Client: The target is a DUF3237 domain-containing protein from Larsenimonas rhizosphaerae.

Target sequence: MVDSYLSRARRAAFAVGLVFMTALGAAPAQALNIPSAPERPHLEALYEAVIHIGPTRSLGHGPNGERRVMPITGGTFKGERLEGEIKAGGGDRQLIRPNGTREQETSYEMKTVDGVTIKVRNETVVHDDLTGSAPYAMSYIHLSVPAGRYAWLNNYVVVGTLTPIPDEPRSMLLNAYRVMP

Starting minibinder: GEQEIPAEIERLFAQIEAVQGELNHRAPRWLISTSLGEKDRLIEEGEVLAAEKKALLRQVEEAIERLAEVLAQ

This is the structural model for those sequences.
Amino acid sequence: MVDSYLSRARRAAFAVGLVFMTALGAAPAQALNIPSAPERPHLEALYEAVIHIGPTRSLGHGPNGERRVMPITGGTFKGERLEGEIKAGGGDRQLIRPNGTREQETSYEMKTVDGVTIKVRNETVVHDDLTGSAPYAMSYIHLSVPAGRYAWLNNYVVVGTLTPIPDEPRSMLLNAYRVMP
Amino acid sequence: GEQEIPAEIERLFAQIEAVQGELNHRAPRWLISTSLGEKDRLIEEGEVLAAEKKALLRQVEEAIERLAEVLAQ
Repeated sequence: MVDSYLSRARRAAFAVGLVFMTALGAAPAQALNIPSAPERPHLEALYEAVIHIGPTRSLGHGPNGERRVMPITGGTFKGERLEGEIKAGGGDRQLIRPNGTREQETSYEMKTVDGVTIKVRNETVVHDDLTGSAPYAMSYIHLSVPAGRYAWLNNYVVVGTLTPIPDEPRSMLLNAYRVMP
Repeated sequence: GEQEIPAEIERLFAQIEAVQGELNHRAPRWLISTSLGEKDRLIEEGEVLAAEKKALLRQVEEAIERLAEVLAQ
């Protein structure tokens, strides 16, 4: 009863406010002609990488947080259209923000079984997602690939997930995906 | 006897499952840890647990081989 009247009053107030807004907000002309949003993009699996990591070392605290480094000691990768090994000698540079969020910039080289070198630079954000059921660990993956049979990799937005491997604590699992229309 | 080896295998799998639970519990925590000391400790404990799991799997393999020999008699 009372709730029904309040609901009717709220709808009436909204309708008046809308008309009032359109009358007052007659912009110098015309409403913006914004196209409808396209279909939501989707992800297509690209490759899975097992990345071997060495000990993390602190470089100290600064005004933006703590900086750390972690070596990349090797690994493997495999997908439907590419596979091979991760070269040792890469590294991961980290910033631990004051709020605990970790920013990682990871650089390494992948070598395909047929000998092509793919340069990789990942930008990863890691934090405990207190509103979710699992940690947040997501990457933007920048691939740099020479001309030839793998050059198509240069033409896509690539994202990924970073997850621990329980049985291999000194390795990380990266799943890479192409963002597709 | 005949039932002793299958019971041993079941006990070994139960131990493997328990070790796996400890591994699975630790891995997300070291991923998000902001303490290097805690992260290093969790990784080191994980290596010990992973080695224990491997040892249990070898014992399962050996027990399966013994069972196969008994059943071939």

Consultant: Every structure and effect discussed here is a computed prediction, and none has been confirmed by experiment.

Client: What does A50W do to the binder?

Consultant: Predicted affinity decreases sharply. Ala50, in the binder's second helix, rests against target Asp167, and tryptophan finds no additional partner. A bulky ring probably fits poorly beside this charged loop residue. The parent sequence, meaning the best design so far, stays as it is.

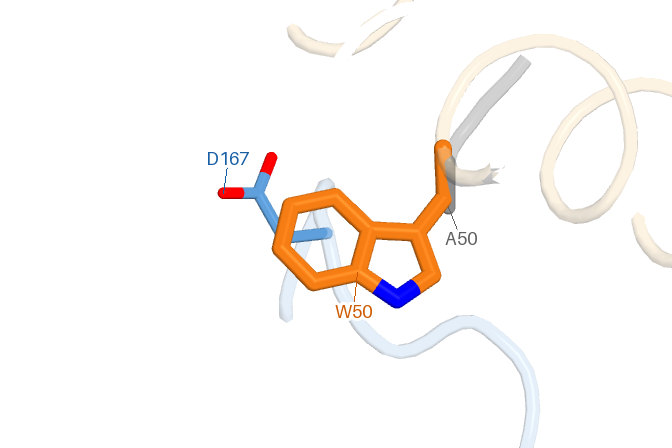
A50W beside target Asp167, with the old side chain in gray, the new one in orange and the target residue in blue. In every panel, a dashed line is a polar contact in that particular model; the text counts only contacts that most of the models share.

Client: And Q20V+W30F+L36R?

Consultant: This mutant is expected to be a much weaker binder, and it cannot be placed reliably on the target. In the parent sequence, Gln20 hydrogen-bonds to target Asp167, Trp30 lies against target Pro164 and Met172, and Leu36 meets target Thr56, Ser58 and Arg68. Disturbing any of these could be responsible.

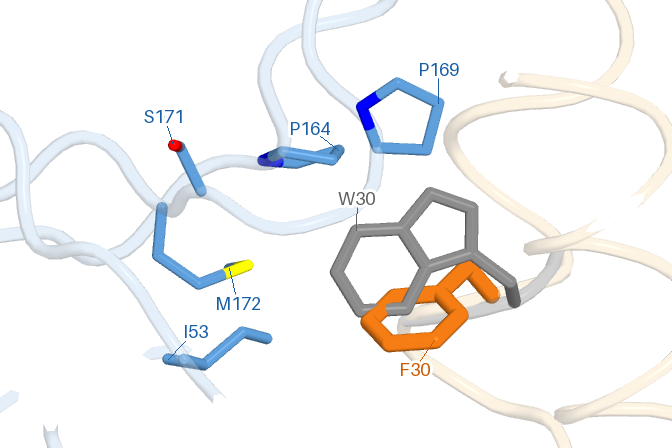
W30F laid onto the parent's pose, near target Ile53, Pro164, Pro169 and Met172.

Client: What about P28R?

Consultant: It is predicted to bind better. Pro28, in the binder's first helix, touches target Pro135. Arginine keeps that contact and reaches the backbone of target Ser133 with a hydrogen bond. The new bond plausibly helps, as might removing a proline from a helix. P28R joins the parent sequence.

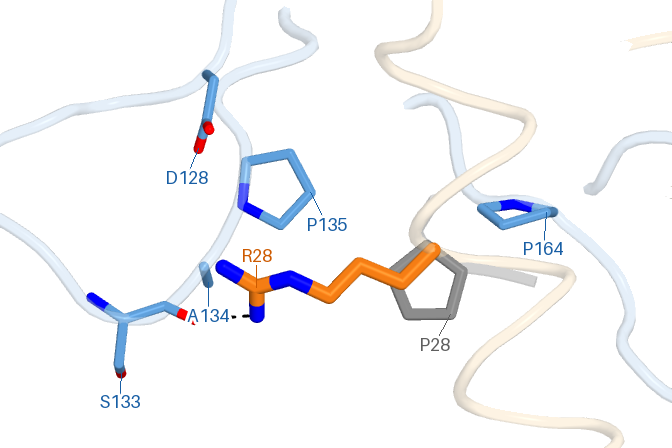
P28R near target Asp128, Ser133, Ala134 and Pro135.

Client: How does N24W+R28T+G46A compare?

Consultant: Predicted affinity decreases. Binder Trp24 and Ala46 make fuller contact with target Pro166 and Pro169, respectively, but Thr28 gives up the bond to target Ser133. The binder also loses contacts from Gln20, Leu31 and Glu47 to target Asp167, Pro164 and Arg170, respectively. The added packing apparently fails to cover these losses.

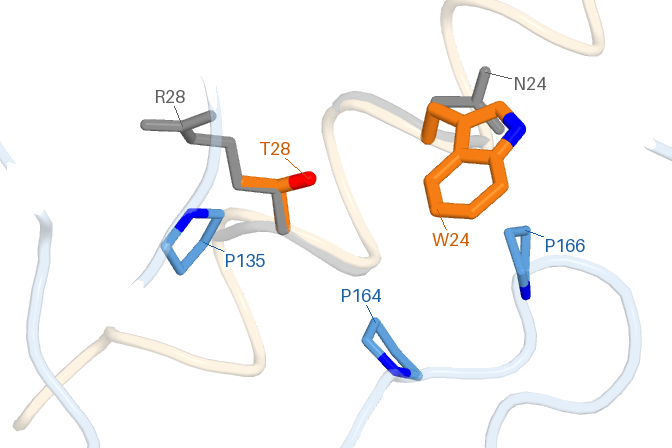
R28T and N24W near target Pro135, Pro164 and Pro166, with the parent laid onto the new pose.

Client: And Q3E?

Consultant: Predicted affinity is essentially unchanged. Neither glutamine nor glutamate holds a steady target contact at this early position in the first helix, so the mutation has little to act on. It is not kept.

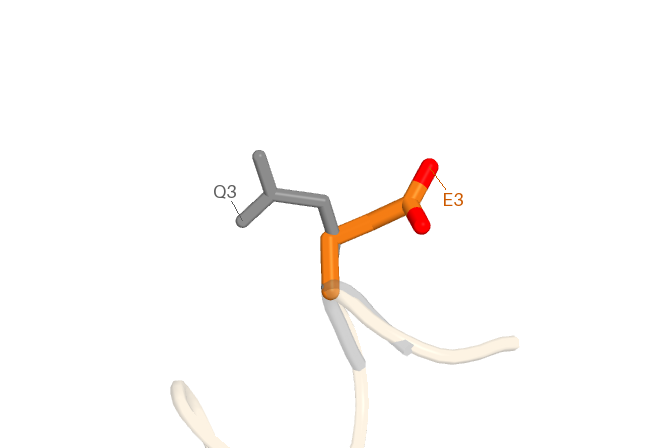
Q3E with the parent laid onto the new pose and no target residue close enough to draw.

Client: What happens with A27Y?

Consultant: The mutant is predicted to bind far worse, and its placement is uncertain. Ala27, in the first helix, tucks against target Pro164 and Pro166. There is probably room for a methyl group there but too little for a tyrosine ring.

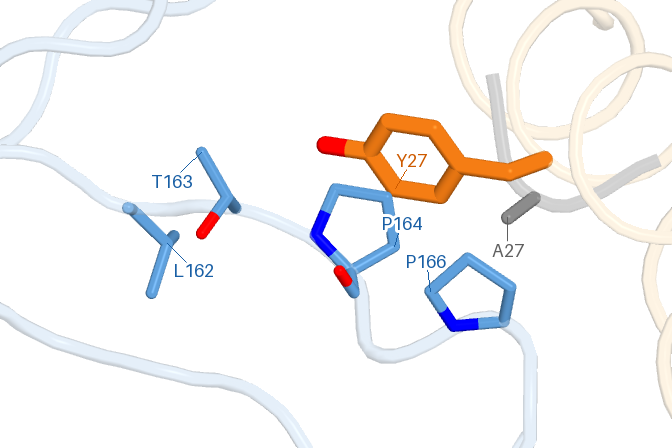
A27Y laid onto the parent's pose, near target Leu162, Thr163, Pro164 and Pro166.

Client: How about L31F+K39Q+V60A?

Consultant: It is expected to bind about as well as the parent sequence, which stays. Binder Leu31 touches target Val126, Pro135 and Pro164, and phenylalanine extends this to Ala137, Leu162 and Met172. Binder Gln39 removes a positive charge near target Arg102, while position 60 has no steady target contact. Binder Ala50 loses touch with target Asp167. These effects may cancel, or each may be small.

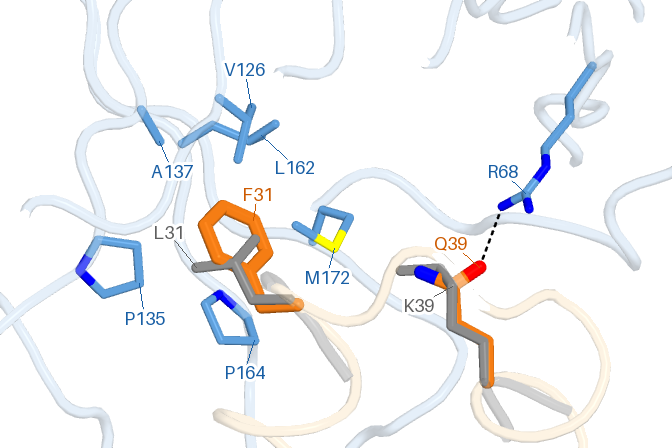
L31F and K39Q near target Arg68, Val126, Ala137, Leu162 and Met172, with the parent laid onto the new pose.

Client: What does K53A do?

Consultant: Predicted affinity decreases greatly, and no dependable binding arrangement emerges. Lys53, in the binder's second helix, lies against target Asp167 and forms a salt bridge with it. Alanine has neither the reach nor the charge, which suggests that this pairing is an anchor.

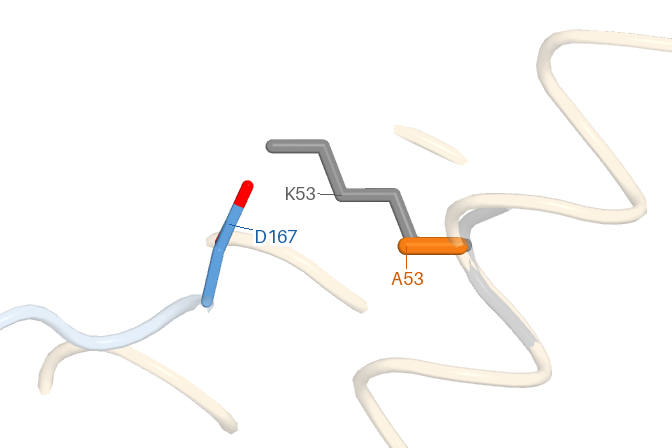
K53A laid onto the parent's pose, beside target Asp167.

Client: And L23I+L36E+A50V?

Consultant: A much weaker binder is expected. Binder Ile23 and Val50 keep their positions' contacts with target Pro166 and Asp167. Binder Glu36 trades leucine's packing for contact with target Arg57 and hydrogen bonds to the backbone of Arg57 and Ser58, but it sits near the target's negative Glu66. Binder Lys53 also loses its packing against Asp167. Charge repulsion may contribute, though no mutation is isolated.

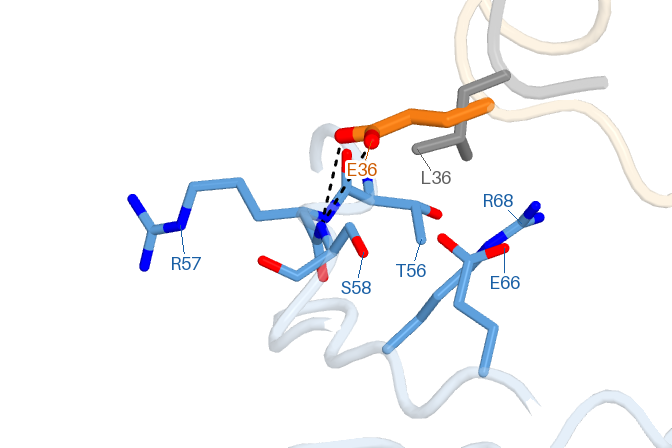
L36E among target Thr56, Arg57, Ser58, Glu66 and Arg68.

Client: What about S33D+I43S+G46A?

Consultant: This one is predicted to bind far worse. Asp33, in the binder's loop, gains a backbone hydrogen bond to target Arg102, and Ala46 settles against target Pro169. However, serine at binder position 43 loses isoleucine's contact with that proline. Binder Gln20 also loses its bond to target Asp167, and Glu47 its packing against target Arg170. Stripping nonpolar surface from position 43 is one plausible cost.

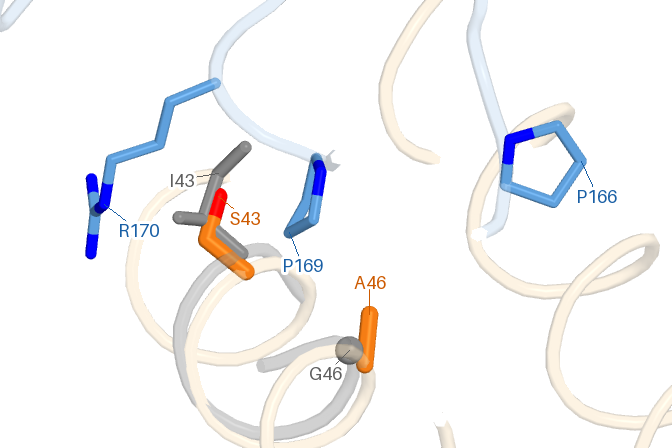
I43S and G46A near target Pro166, Pro169 and Arg170.

Client: How does T34F fare?

Consultant: Predicted affinity decreases. At this binder loop position, both threonine and phenylalanine make a backbone hydrogen bond to target Arg68 and touch target Ile96 and Gly100. The contacts do not explain the decline.

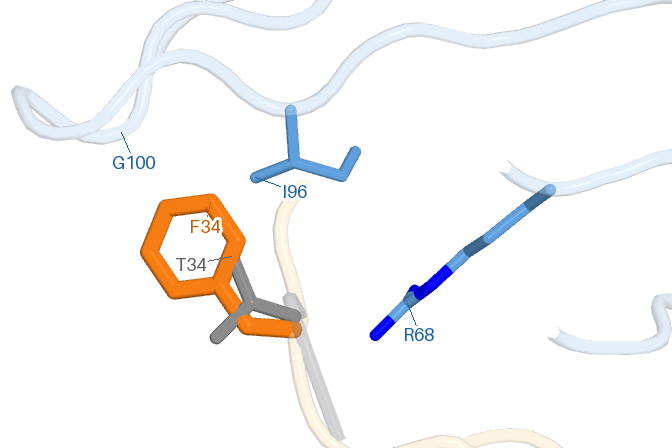
T34F near target Arg68, Ile96 and Gly100, with the parent laid onto the new pose.

Client: And L23S+R28E+L36A?

Consultant: It is expected to be a far weaker binder. Binder Ser23 swaps packing against target Pro166 for a hydrogen bond to its backbone. Glu28 lets go of target Ser133 and Pro135, and Ala36 only grazes target Arg68. Binder Gln20, Glu47 and Lys53 lose contacts too, so the damage appears widely spread.

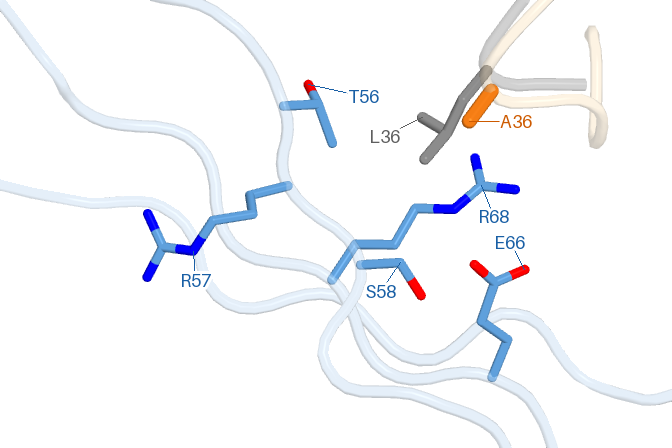
L36A among target Thr56, Arg57, Ser58, Glu66 and Arg68.

Client: What comes of A27I+K39V+E47Q?

Consultant: Predicted affinity decreases steeply, with the complex too uncertain to read new contacts from. Isoleucine may crowd target Pro164 and Pro166, as proposed for tyrosine, and glutamine cannot form the salt bridge from binder Glu47 to target Arg170. Any relief from removing the binder's Lys39 charge is evidently insufficient.

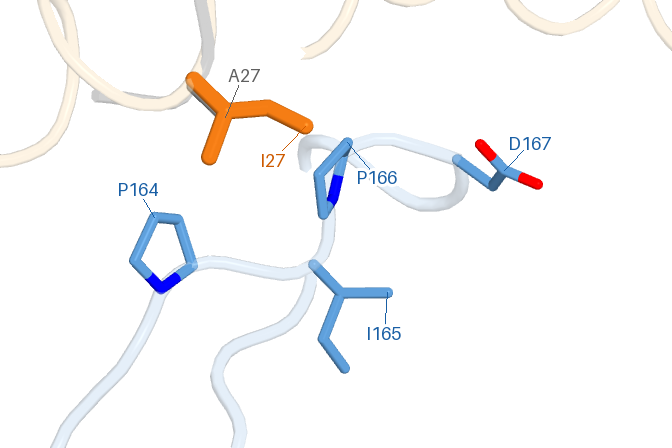
A27I laid onto the parent's pose, near target Pro164, Ile165, Pro166 and Asp167.

Client: What about G46W?

Consultant: The mutant is predicted to bind worse. Gly46, in the second helix, only brushes target Pro169. Tryptophan covers target Pro164, Pro166 and Pro169 and hydrogen-bonds to the Pro166 backbone, and binder Ala50 now reaches Pro169 too. Yet binder Gln20, Ile43 and Glu47 lose contacts with target Asp167, Pro169 and Arg170, respectively. The ring seems to make room at its neighbours' expense.

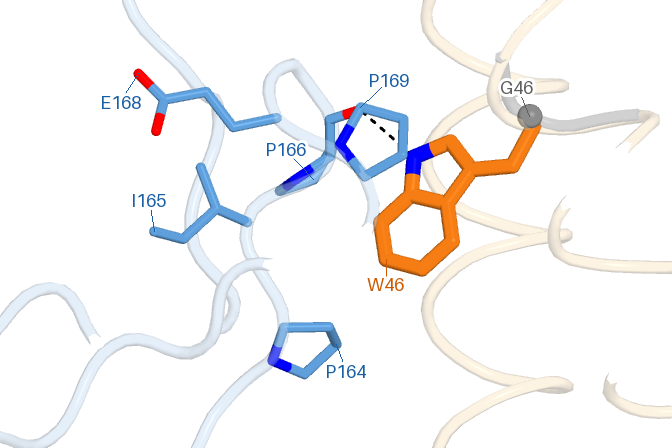
G46W near target Pro164, Pro166 and Pro169, with the parent laid onto the new pose.

Client: And N24D?

Consultant: Predicted affinity stays about level. Asparagine and aspartate both merely skim target Pro166 from the first helix, so the added charge probably matters little. The parent sequence keeps Asn24.

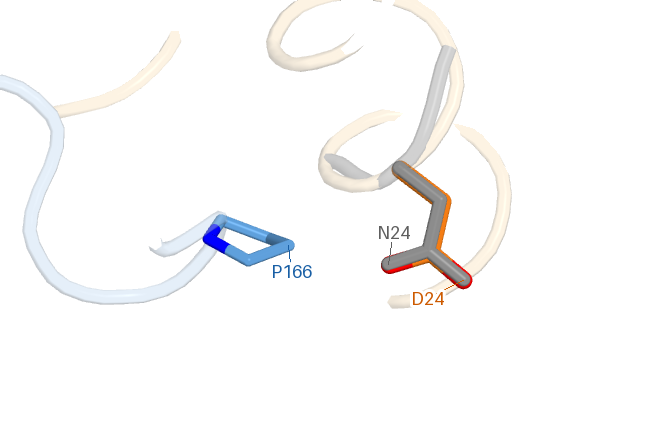
N24D beside target Pro166.

Client: How does R28M+L36F+I43N do?

Consultant: It is predicted to bind much worse. Binder Met28 loses the bond to target Ser133 and Asn43 loses target Pro169, while Phe36 adds target Arg57. The binder shifts, bringing its Ile9 and Glu10 to target Tyr5 and pairing Glu10 with target Arg8, but separating Thr34 from target Gly100 and Glu47 from target Pro169. The new contacts apparently do not compensate.

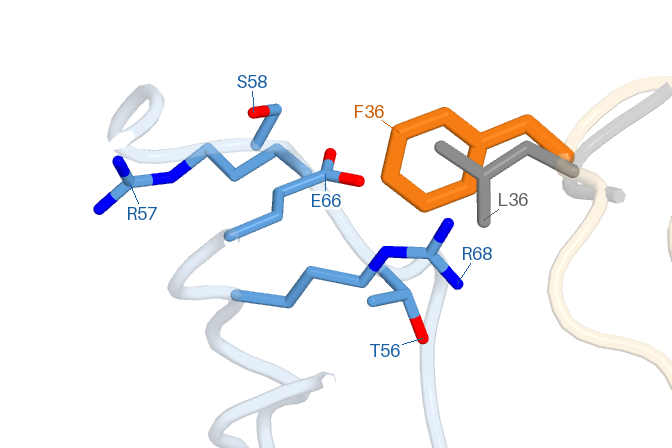
L36F near target Thr56, Arg57, Ser58 and Arg68, with the parent laid onto the new pose.

Client: What about N24D+K39D+K53R?

Consultant: Predicted affinity decreases markedly. Binder Asp39 gains a salt bridge with target Arg68, and Arg53 keeps the one with target Asp167, though without lysine's packing. Binder Gln20 loses its bond to Asp167, and Arg28 its contact with target Pro135. Since N24D alone is neutral, suspicion falls on the other mutations or the combination, despite the well-matched charges.

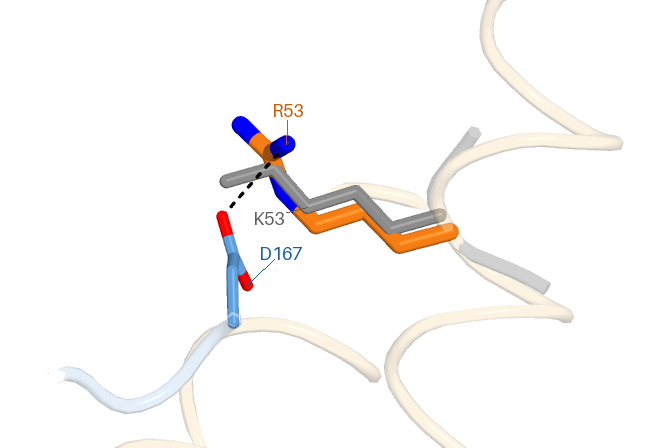
K53R beside target Asp167.

Client: And W30R+L31F+G37E?

Consultant: This mutant is expected to be a stronger binder, and it becomes the parent sequence. In the first helix, Trp30 touches target Ile53 and Met172 in the preceding parent, whereas arginine hydrogen-bonds to the backbone of target Ile165 and lies against Pro169. Binder Phe31 again adds target Ala137, Leu162 and Met172, and position 37 has no steady target contact either way. Arginine and phenylalanine may complement each other, with Phe31 taking over Met172, but no mutation can be credited alone.

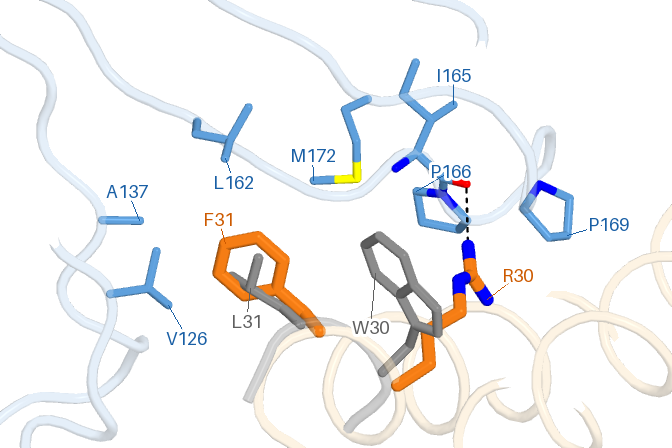
L31F and W30R near target Val126, Ala137, Leu162, Ile165, Pro169 and Met172.

Client: Which design is best overall?

Consultant: The one carrying P28R+W30R+L31F+G37E. It is predicted to bind far better than the starting design, and its interface is modelled with confidence.

Final sequence: GEQEIPAEIERLFAQIEAVQGELNHRARRRFISTSLEEKDRLIEEGEVLAAEKKALLRQVEEAIERLAEVLAQ

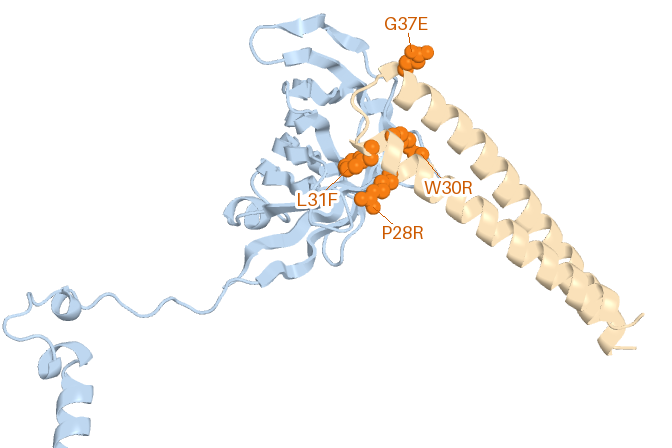
The whole final complex, with the target in pale blue, the binder in pale orange and the side chains that differ from the start as orange spheres.

Client: So what does this target want from a binder?

Consultant: The predictions favor a close fit around the target's proline-rich loop, from Pro164 to Arg170. Binder Leu23, Ala27 and Ile43 supply nonpolar surface for its prolines. For its charges, the binder offers a hydrogen bond from Gln20 and a salt bridge from Lys53 to target Asp167, and a salt bridge from Glu47 to target Arg170. The evidence is most direct for Ala27 and Lys53, as the others change only in combinations.

They also favor long hydrogen-bond donors that reach the target's backbone: arginine at binder position 28 and, in combination with an aromatic Phe31 on the hydrophobic patch around target Leu162 and Met172, arginine at 30. Near target Arg68, the preferred binder keeps Thr34 and a nonpolar Leu36.

They argue against bulky rings at binder positions 27, 34, 46 and 50, against removing Lys53 and, more tentatively, against charged residues at 36 or small polar ones at 43. An extra contact is a poor guide to predicted affinity when existing ones are lost along the way.